# Reading a minibinder interface on a MoaD/ThiS family protein

The target is a bacterial MoaD/ThiS family protein.

Target sequence: MSRDHPRARRTGMPRIELRLFGHLRDYLPEPGGPGVPMQVSEGTTIGDLIKNLGIPPVDPKIVLVNGLHAHQEQVLGEGDRVSIFPPIAGG

Starting binder sequence: DEYYREQIEMFSALLAEYEKATAKKGDKGHRRHARFFYRKTRRNFRAWLALVARLEAEGKINLN

Here is the predicted structure of the unmutated complex.
Amino acid sequence: MSRDHPRARRTGMPRIELRLFGHLRDYLPEPGGPGVPMQVSEGTTIGDLIKNLGIPPVDPKIVLVNGLHAHQEQVLGEGDRVSIFPPIAGG
Amino acid sequence: DEYYREQIEMFSALLAEYEKATAKKGDKGHRRHARFFYRKTRRNFRAWLALVARLEAEGKINLN
Repeated sequence: MSRDHPRARRTGMPRIELRLFGHLRDYLPEPGGPGVPMQVSEGTTIGDLIKNLGIPPVDPKIVLVNGLHAHQEQVLGEGDRVSIFPPIAGG
Repeated sequence: DEYYREQIEMFSALLAEYEKATAKKGDKGHRRHARFFYRKTRRNFRAWLALVARLEAEGKINLN
């Protein structure tokens, strides 16, 4: 009894900060600035997040987690800062 | 003009993210990774800015 306590709050609702840039801002679930706090289910990957936002997976994009390039299989964790950019001019 | 301002915003944000990763203590490989992309991005940004400045001086674009 005492060892099993409700874990809904702790059971893998990592809190992340999502920043979308350029035309990708159109995929934010609500109007607002580029940084959106959100919770994701435990085990959610970057690919899952992109799919859930409705961003076409074929569009080229730059994905950073905490300033480091990330791949779609990377699992999101508590406190992750996710920034997604369209292709940037320059080059 | 909105396109150019948006590009500046995106370059600046990208540089800031790499800079945060280079300042973070920890994995040496992660800092080297971030420094590499920071320098590459800054070089590309400066080249892009030079191109935009030249186009503006030639009257091919108007940023204000």

All structures and binding outcomes here are computed predictions, and none has been measured in an experiment.

## Along the binder's first helix

Q: Suppose K20D is introduced into the starting binder, our first incumbent. What happens to its binding?

A: Probably very little. Binder Lys20 lies near the target's Arg19 and Arg81, positive beside positive. Asp20 instead forms a salt bridge with Arg81, and binder Glu17 gains a hydrogen bond to target Ser83. The charges match better, but perhaps water screens them here. The incumbent stays.

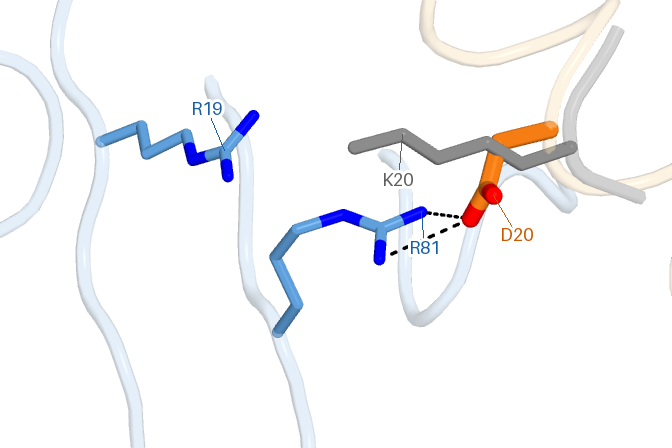
K20D beside target Arg19 and Arg81, with the old side chain gray, the new one orange and target residues blue. The close-ups each come from a single predicted structure, whose polar contacts are dashed; the text counts only contacts that most of the models share.

Q: What's the binding outcome of E6K+Q7G?

A: A large predicted reduction. In the incumbent, Glu6 rests against target Gly22, while Gln7 touches target Ala89 and hydrogen-bonds to its backbone. The mutant cannot be placed reliably. Glycine lacks the side chain for that bond and tends to loosen helices, but the charge reversal could also contribute.

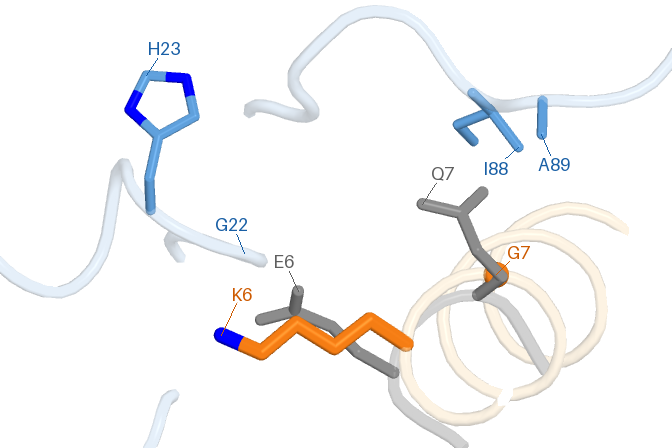
E6K+Q7G overlaid on the incumbent's pose, with target Gly22, His23, Ile88 and Ala89.

Q: Does A21G strengthen binding to the target?

A: No, predicted binding stays about the same. The methyl group of binder Ala21 sits against Gly67 in a target loop, whereas glycine only grazes that loop's Asn66, Gly67 and Leu68. The methyl seems dispensable, and the incumbent stays.

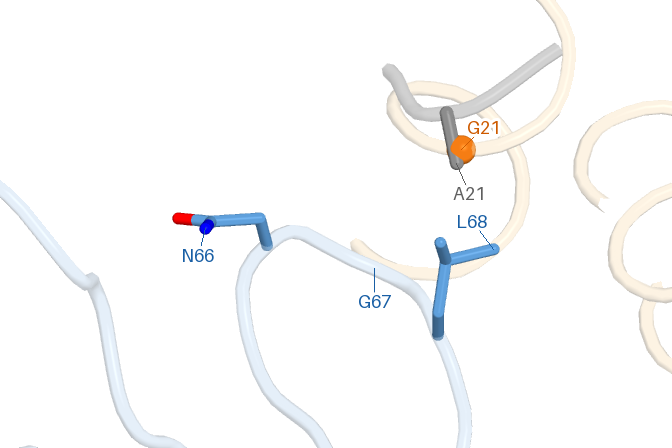
A21G beside target Asn66, Gly67 and Leu68.

## Around the target's loops

Q: Suppose W48F is made in the binder's second helix. What happens to binding?

A: It likely improves. Both Trp48 and Phe48 lean on target Ala89, so the contacts do not explain the gain, although the smaller ring may fit more comfortably. This mutant becomes the incumbent.

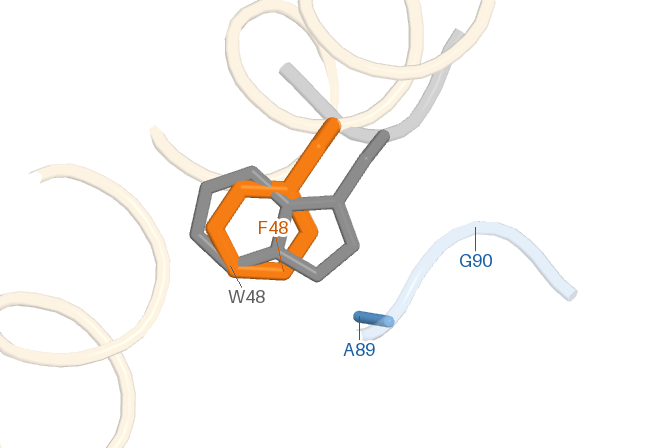
W48F beside target Ala89 and Gly90.

Q: What's the binding outcome of A21G+T22I?

A: A predicted improvement. Binder Ala21 lies against target Gly67 and Leu68, and glycine just brushes that loop. Next door on the first helix, neither Thr22 nor Ile22 holds a lasting contact with the target. Elsewhere, binder Glu17 now meets target Ser83, and binder Lys20 meets target Arg81. The helix may settle differently, but T22I is not tested alone, so the credit belongs to the pair. Both changes are carried forward.

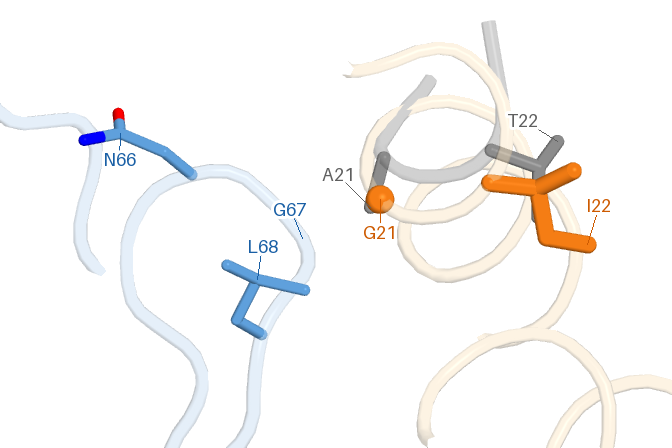
A21G+T22I beside target Asn66, Gly67 and Leu68.

## The hydrophobic face

Q: Does E9F+A13T strengthen binding?

A: No, modelled binding is about level, and neither change is kept. Binder Glu9 gives up its salt bridge with target Arg25, and Phe9 lies against target Phe21 instead. Binder Thr13 touches target Phe21 and Phe85, as alanine does. Binder Glu6 and Glu17 lose touch with target Gly22 and Ser83, respectively. The new aromatic contact may offset these losses.

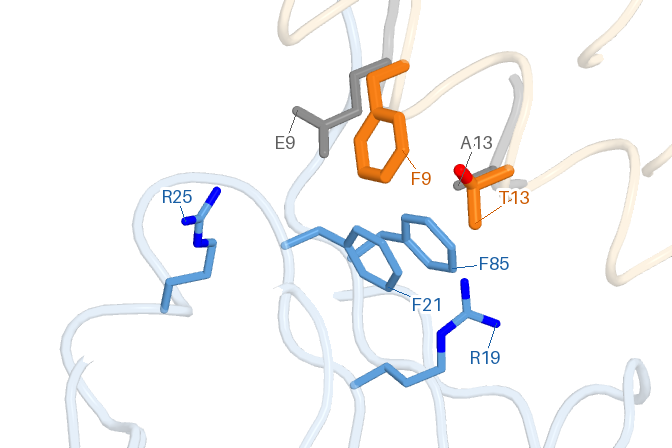
E9F+A13T with target Arg19, Phe21, Arg25 and Phe85.

Q: Suppose L14F is introduced midway along the first helix. What happens to binding?

A: It probably weakens a great deal. Binder Leu14 nestles among target Ile62, Leu64, Phe85 and Ile88. Phenylalanine reaches the same residues, so the contacts alone do not account for the drop. Its rigid ring may be too bulky for this hydrophobic patch.

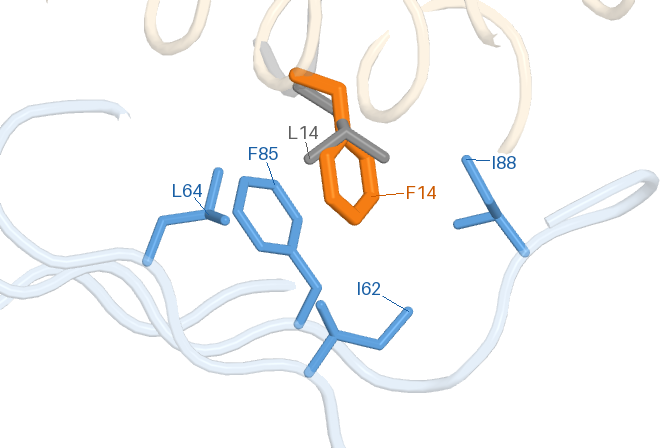
L14F among target Ile62, Leu64, Phe85 and Ile88.

Q: What's the binding outcome of F48R?

A: A predicted reduction. Binder Phe48 covers target Ala89, while Arg48 finds no stable partner, and binder Glu6 slips off target Gly22. An alanine methyl offers nothing to a positive charge, which may be why an aromatic ring suits it better.

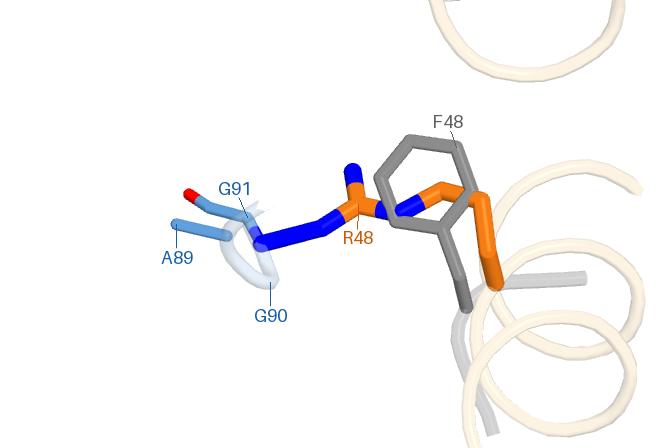
F48R beside target Ala89, Gly90 and Gly91.

Q: Does L14I strengthen binding?

A: No, it is expected to stay about the same, so the binder keeps Leu14. Isoleucine also meets target Ile62, Leu64, Phe85 and Ile88, while binder Glu17 shifts its packing from target Ser83 to Arg81. Given the result with phenylalanine, size appears to matter more here than branching.

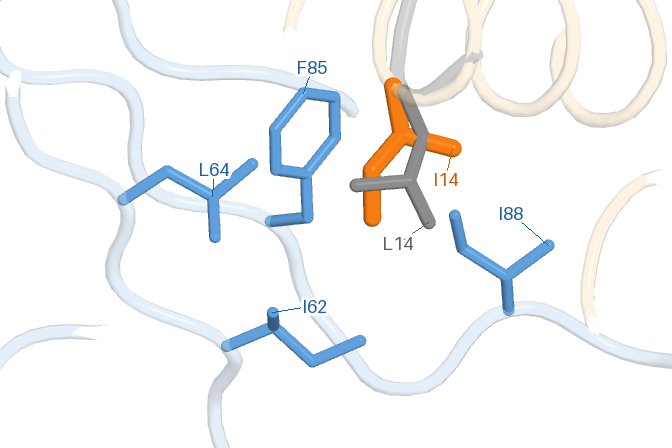
L14I among target Ile62, Leu64, Phe85 and Ile88.

Q: Suppose the first helix receives M10Y+E17T. What happens to binding?

A: It likely falls sharply. Binder Met10 fits against target Phe21, Pro86 and Ile88. Binder Glu17 forms salt bridges with target Arg19 and Arg81 and touches Leu64 and Ser83. No trustworthy bound arrangement emerges for the mutant. Tyrosine is less pliable than methionine, and threonine is short and uncharged, so either could be responsible.

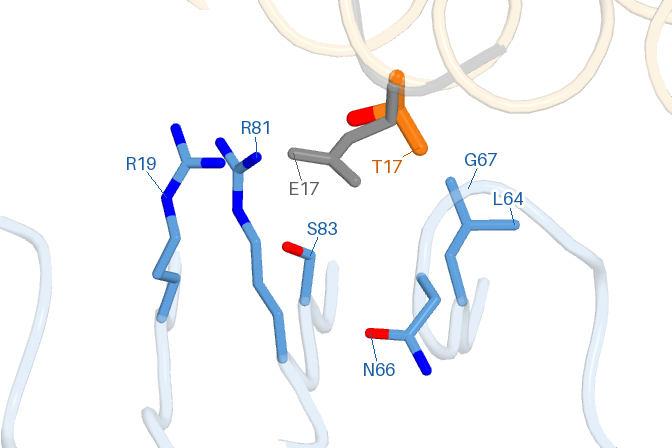
E17T overlaid on the incumbent's pose, with target Arg19, Leu64, Asn66, Gly67, Arg81 and Ser83.

## Charged side chains and the rim

Q: What's the binding outcome of E9D+G21Y?

A: A steep computed reduction. The binder's shorter Asp9 loses the salt bridge to target Arg25. Binder Tyr21 presses on target Asn66 and Gly67, which glycine only skims. Binder Met10 also gains target Gly22, and binder Glu17 loses target Ser83. Since E9F+A13T loses the same bridge at no clear cost, crowding by tyrosine is plausible, though neither change is isolated.

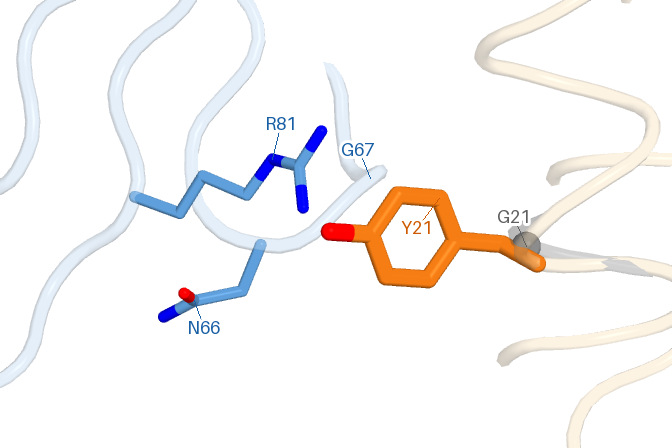
G21Y with target Asn66, Gly67 and Arg81, the incumbent overlaid on the mutant's pose.

Q: Does E6T strengthen binding?

A: No, the prediction hardly moves, and the incumbent stays. Binder Glu6 rests on target Gly22, which threonine scarcely reaches. That contact apparently contributes little.

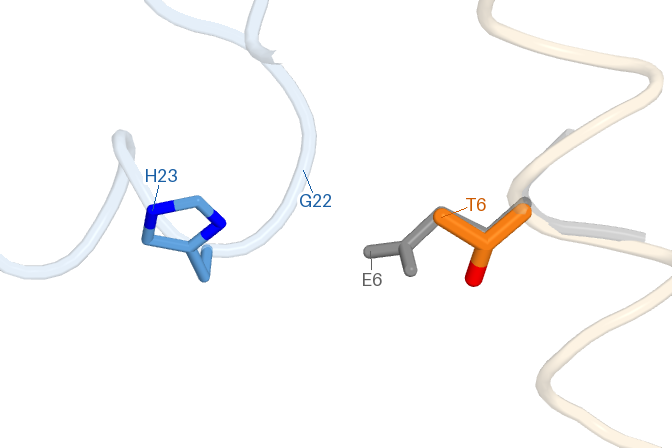
E6T beside target Gly22 and His23.

Q: Suppose E6R+E17K is introduced. What happens to binding?

A: It probably becomes much weaker. The incumbent's Glu6 touches target Gly22, and its Glu17 pairs with target Arg19 and Arg81. The mutant's position is too uncertain to read contacts from. Lysine facing those arginines would be repelled, a likely cause, although binder Arg6 may share the blame.

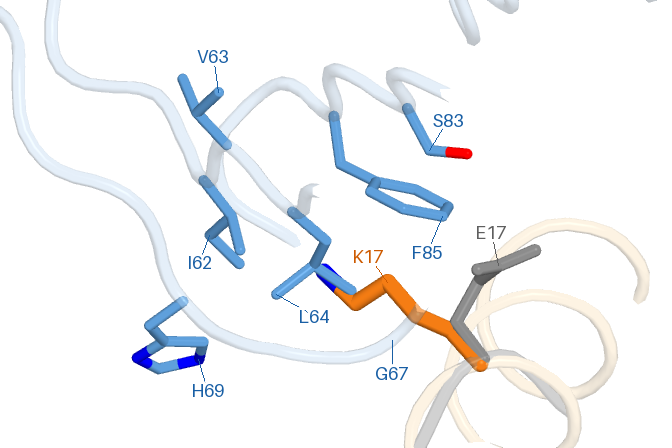
E17K overlaid on the incumbent's pose, with target Ile62, Val63, Leu64, Gly67, His69, Ser83 and Phe85.

Q: What's the binding outcome of H30K, in the second helix?

A: An improvement in predicted binding. Histidine and lysine both lie against target Leu68, and binder Glu17 loses its contact with target Ser83. Nothing in these contacts clearly explains the gain, but lysine's flexible carbon chain may drape over the leucine while its charge stays in water. This mutant is the new incumbent.

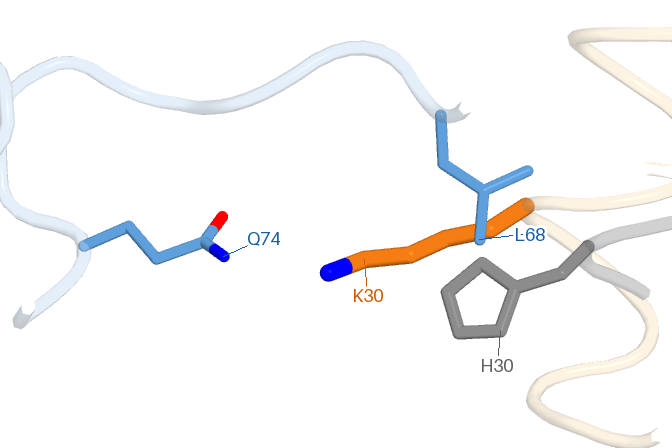
H30K beside target Leu68 and Gln74.

Q: Does E6T strengthen binding now that the binder carries Lys30?

A: No, computed binding remains about the same. Threonine again reduces glutamate's contact with target Gly22 to a light touch, and the change is left behind.

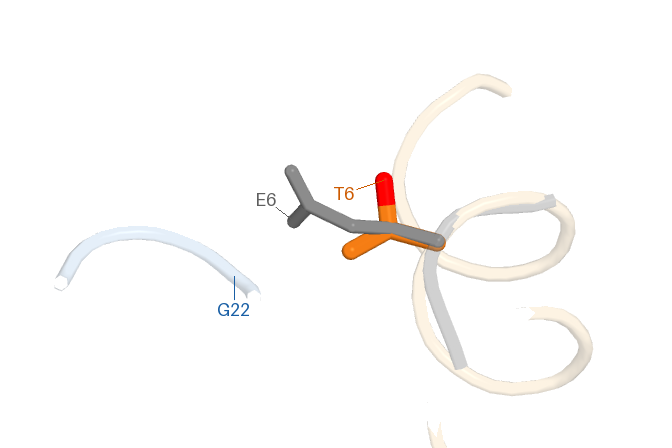
E6T beside target Gly22.

## Facing the target's strands

Q: Suppose K20D is introduced into this incumbent. What happens to binding?

A: Probably little change at all. Binder Asp20 bridges to target Arg81, removing a positive charge from beside Arg19 and Arg81. Binder Glu17 gains packing against target Ser83 and Phe85 and a hydrogen bond to Ser83, while binder Leu14 loses target Leu64. An extra salt bridge need not bring a net benefit, and the binder keeps Lys20.

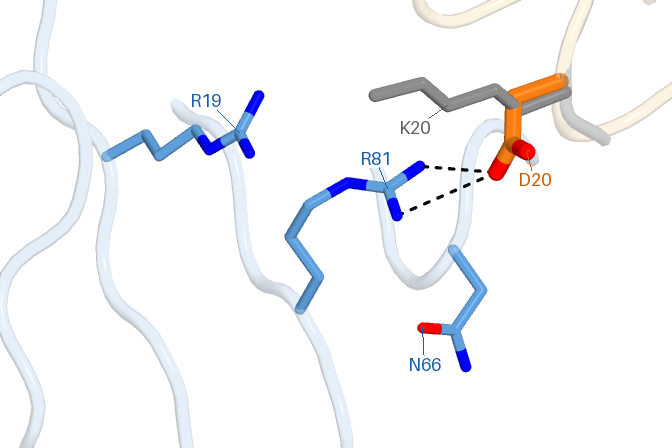
K20D with target Arg19, Asn66 and Arg81.

Q: What's the binding outcome of E17R+N44D?

A: A severe predicted reduction. The incumbent's Glu17 engages target Arg19 and Arg81, while its Asn44, on the second helix, merely brushes target Gly90. The mutant yields no dependable bound structure. Repulsion between arginines is a reasonable inference, but N44D cannot be cleared.

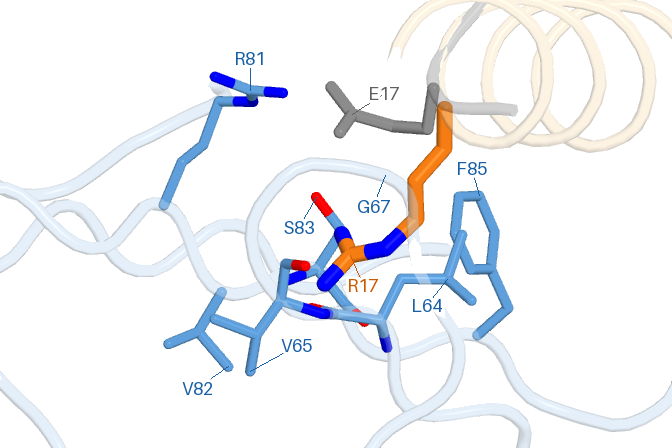
E17R overlaid on the incumbent's pose, with target Leu64, Val65, Gly67, Arg81, Val82, Ser83 and Phe85.

Q: Does E17V strengthen binding?

A: No, predicted binding gets far weaker. Valine touches target Leu64, Ser83 and Phe85, but glutamate's salt bridges to Arg19 and Arg81 vanish. Binder Leu14 also loses target Ile62 and Leu64. This single change isolates position 17 and suggests that hydrophobic contact cannot replace its negative charge.

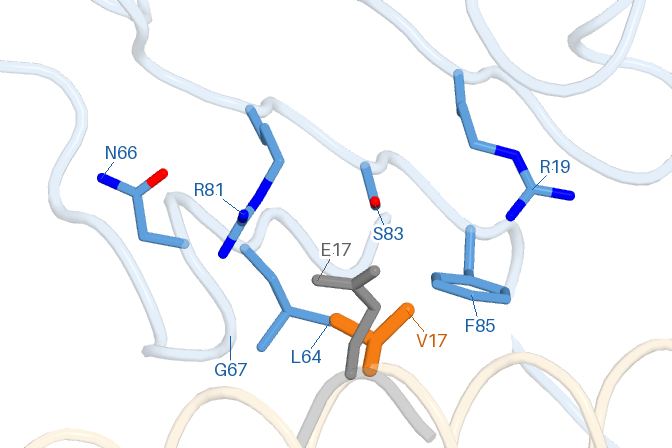
E17V with target Arg19, Leu64, Asn66, Gly67, Arg81, Ser83 and Phe85.

Q: Suppose L14F is made in the binder carrying Lys30. What happens to binding?

A: It likely weakens greatly. Like leucine, the ring meets target Ile62, Leu64, Phe85 and Ile88, but binder Glu17 loses target Leu64 and binder Phe48 loses target Ala89. The extra bulk may nudge other parts of the binder out of place, and the incumbent stays.

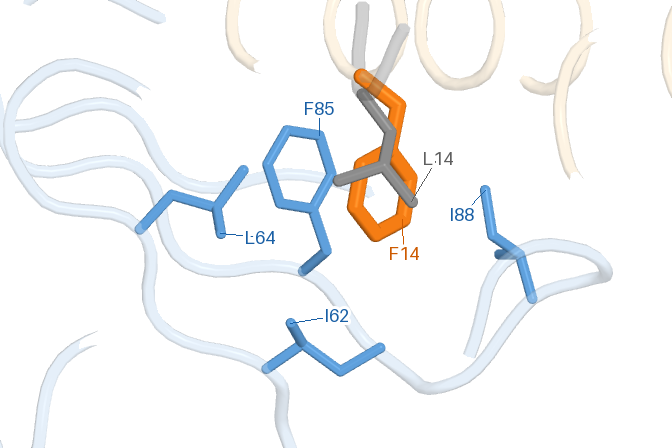
L14F with target Ile62, Leu64, Phe85 and Ile88.

## The interface as a whole

The best design carries A21G+T22I+H30K+W48F and is predicted, with a confidently modelled interface, to bind far better than the start.

Its sequence: DEYYREQIEMFSALLAEYEKGIAKKGDKGKRRHARFFYRKTRRNFRAFLALVARLEAEGKINLN

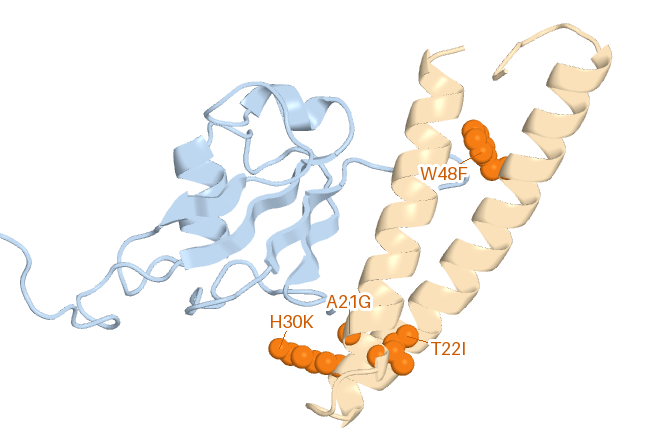
The final complex, with the target pale blue, the binder pale orange and side chains that differ from the start as orange spheres.

The predictions favor a first helix that joins hydrophobic packing to a well-placed negative charge. Binder position 17 calls for glutamate, facing target Arg19 and Arg81. Position 14 suits leucine or isoleucine against target Ile62, Leu64, Phe85 and Ile88. Binder Met10, Phe11 and Ala13 extend that hydrophobic face, while Gln7 and Tyr18 hydrogen-bond to target Ala89 and His69, respectively, though none of these is tested alone.

On the second helix, the predictions favor phenylalanine at 48 over target Ala89 and lysine at 30 against target Leu68. They also favor binder Gly21 and Ile22 together, and tolerate threonine at 6 or aspartate at 20.

They argue against replacing binder Glu17, or placing phenylalanine at 14 or arginine at 48. Glycine at 7 and tyrosine at 10 or 21 also deserve caution, though that evidence comes only from paired changes.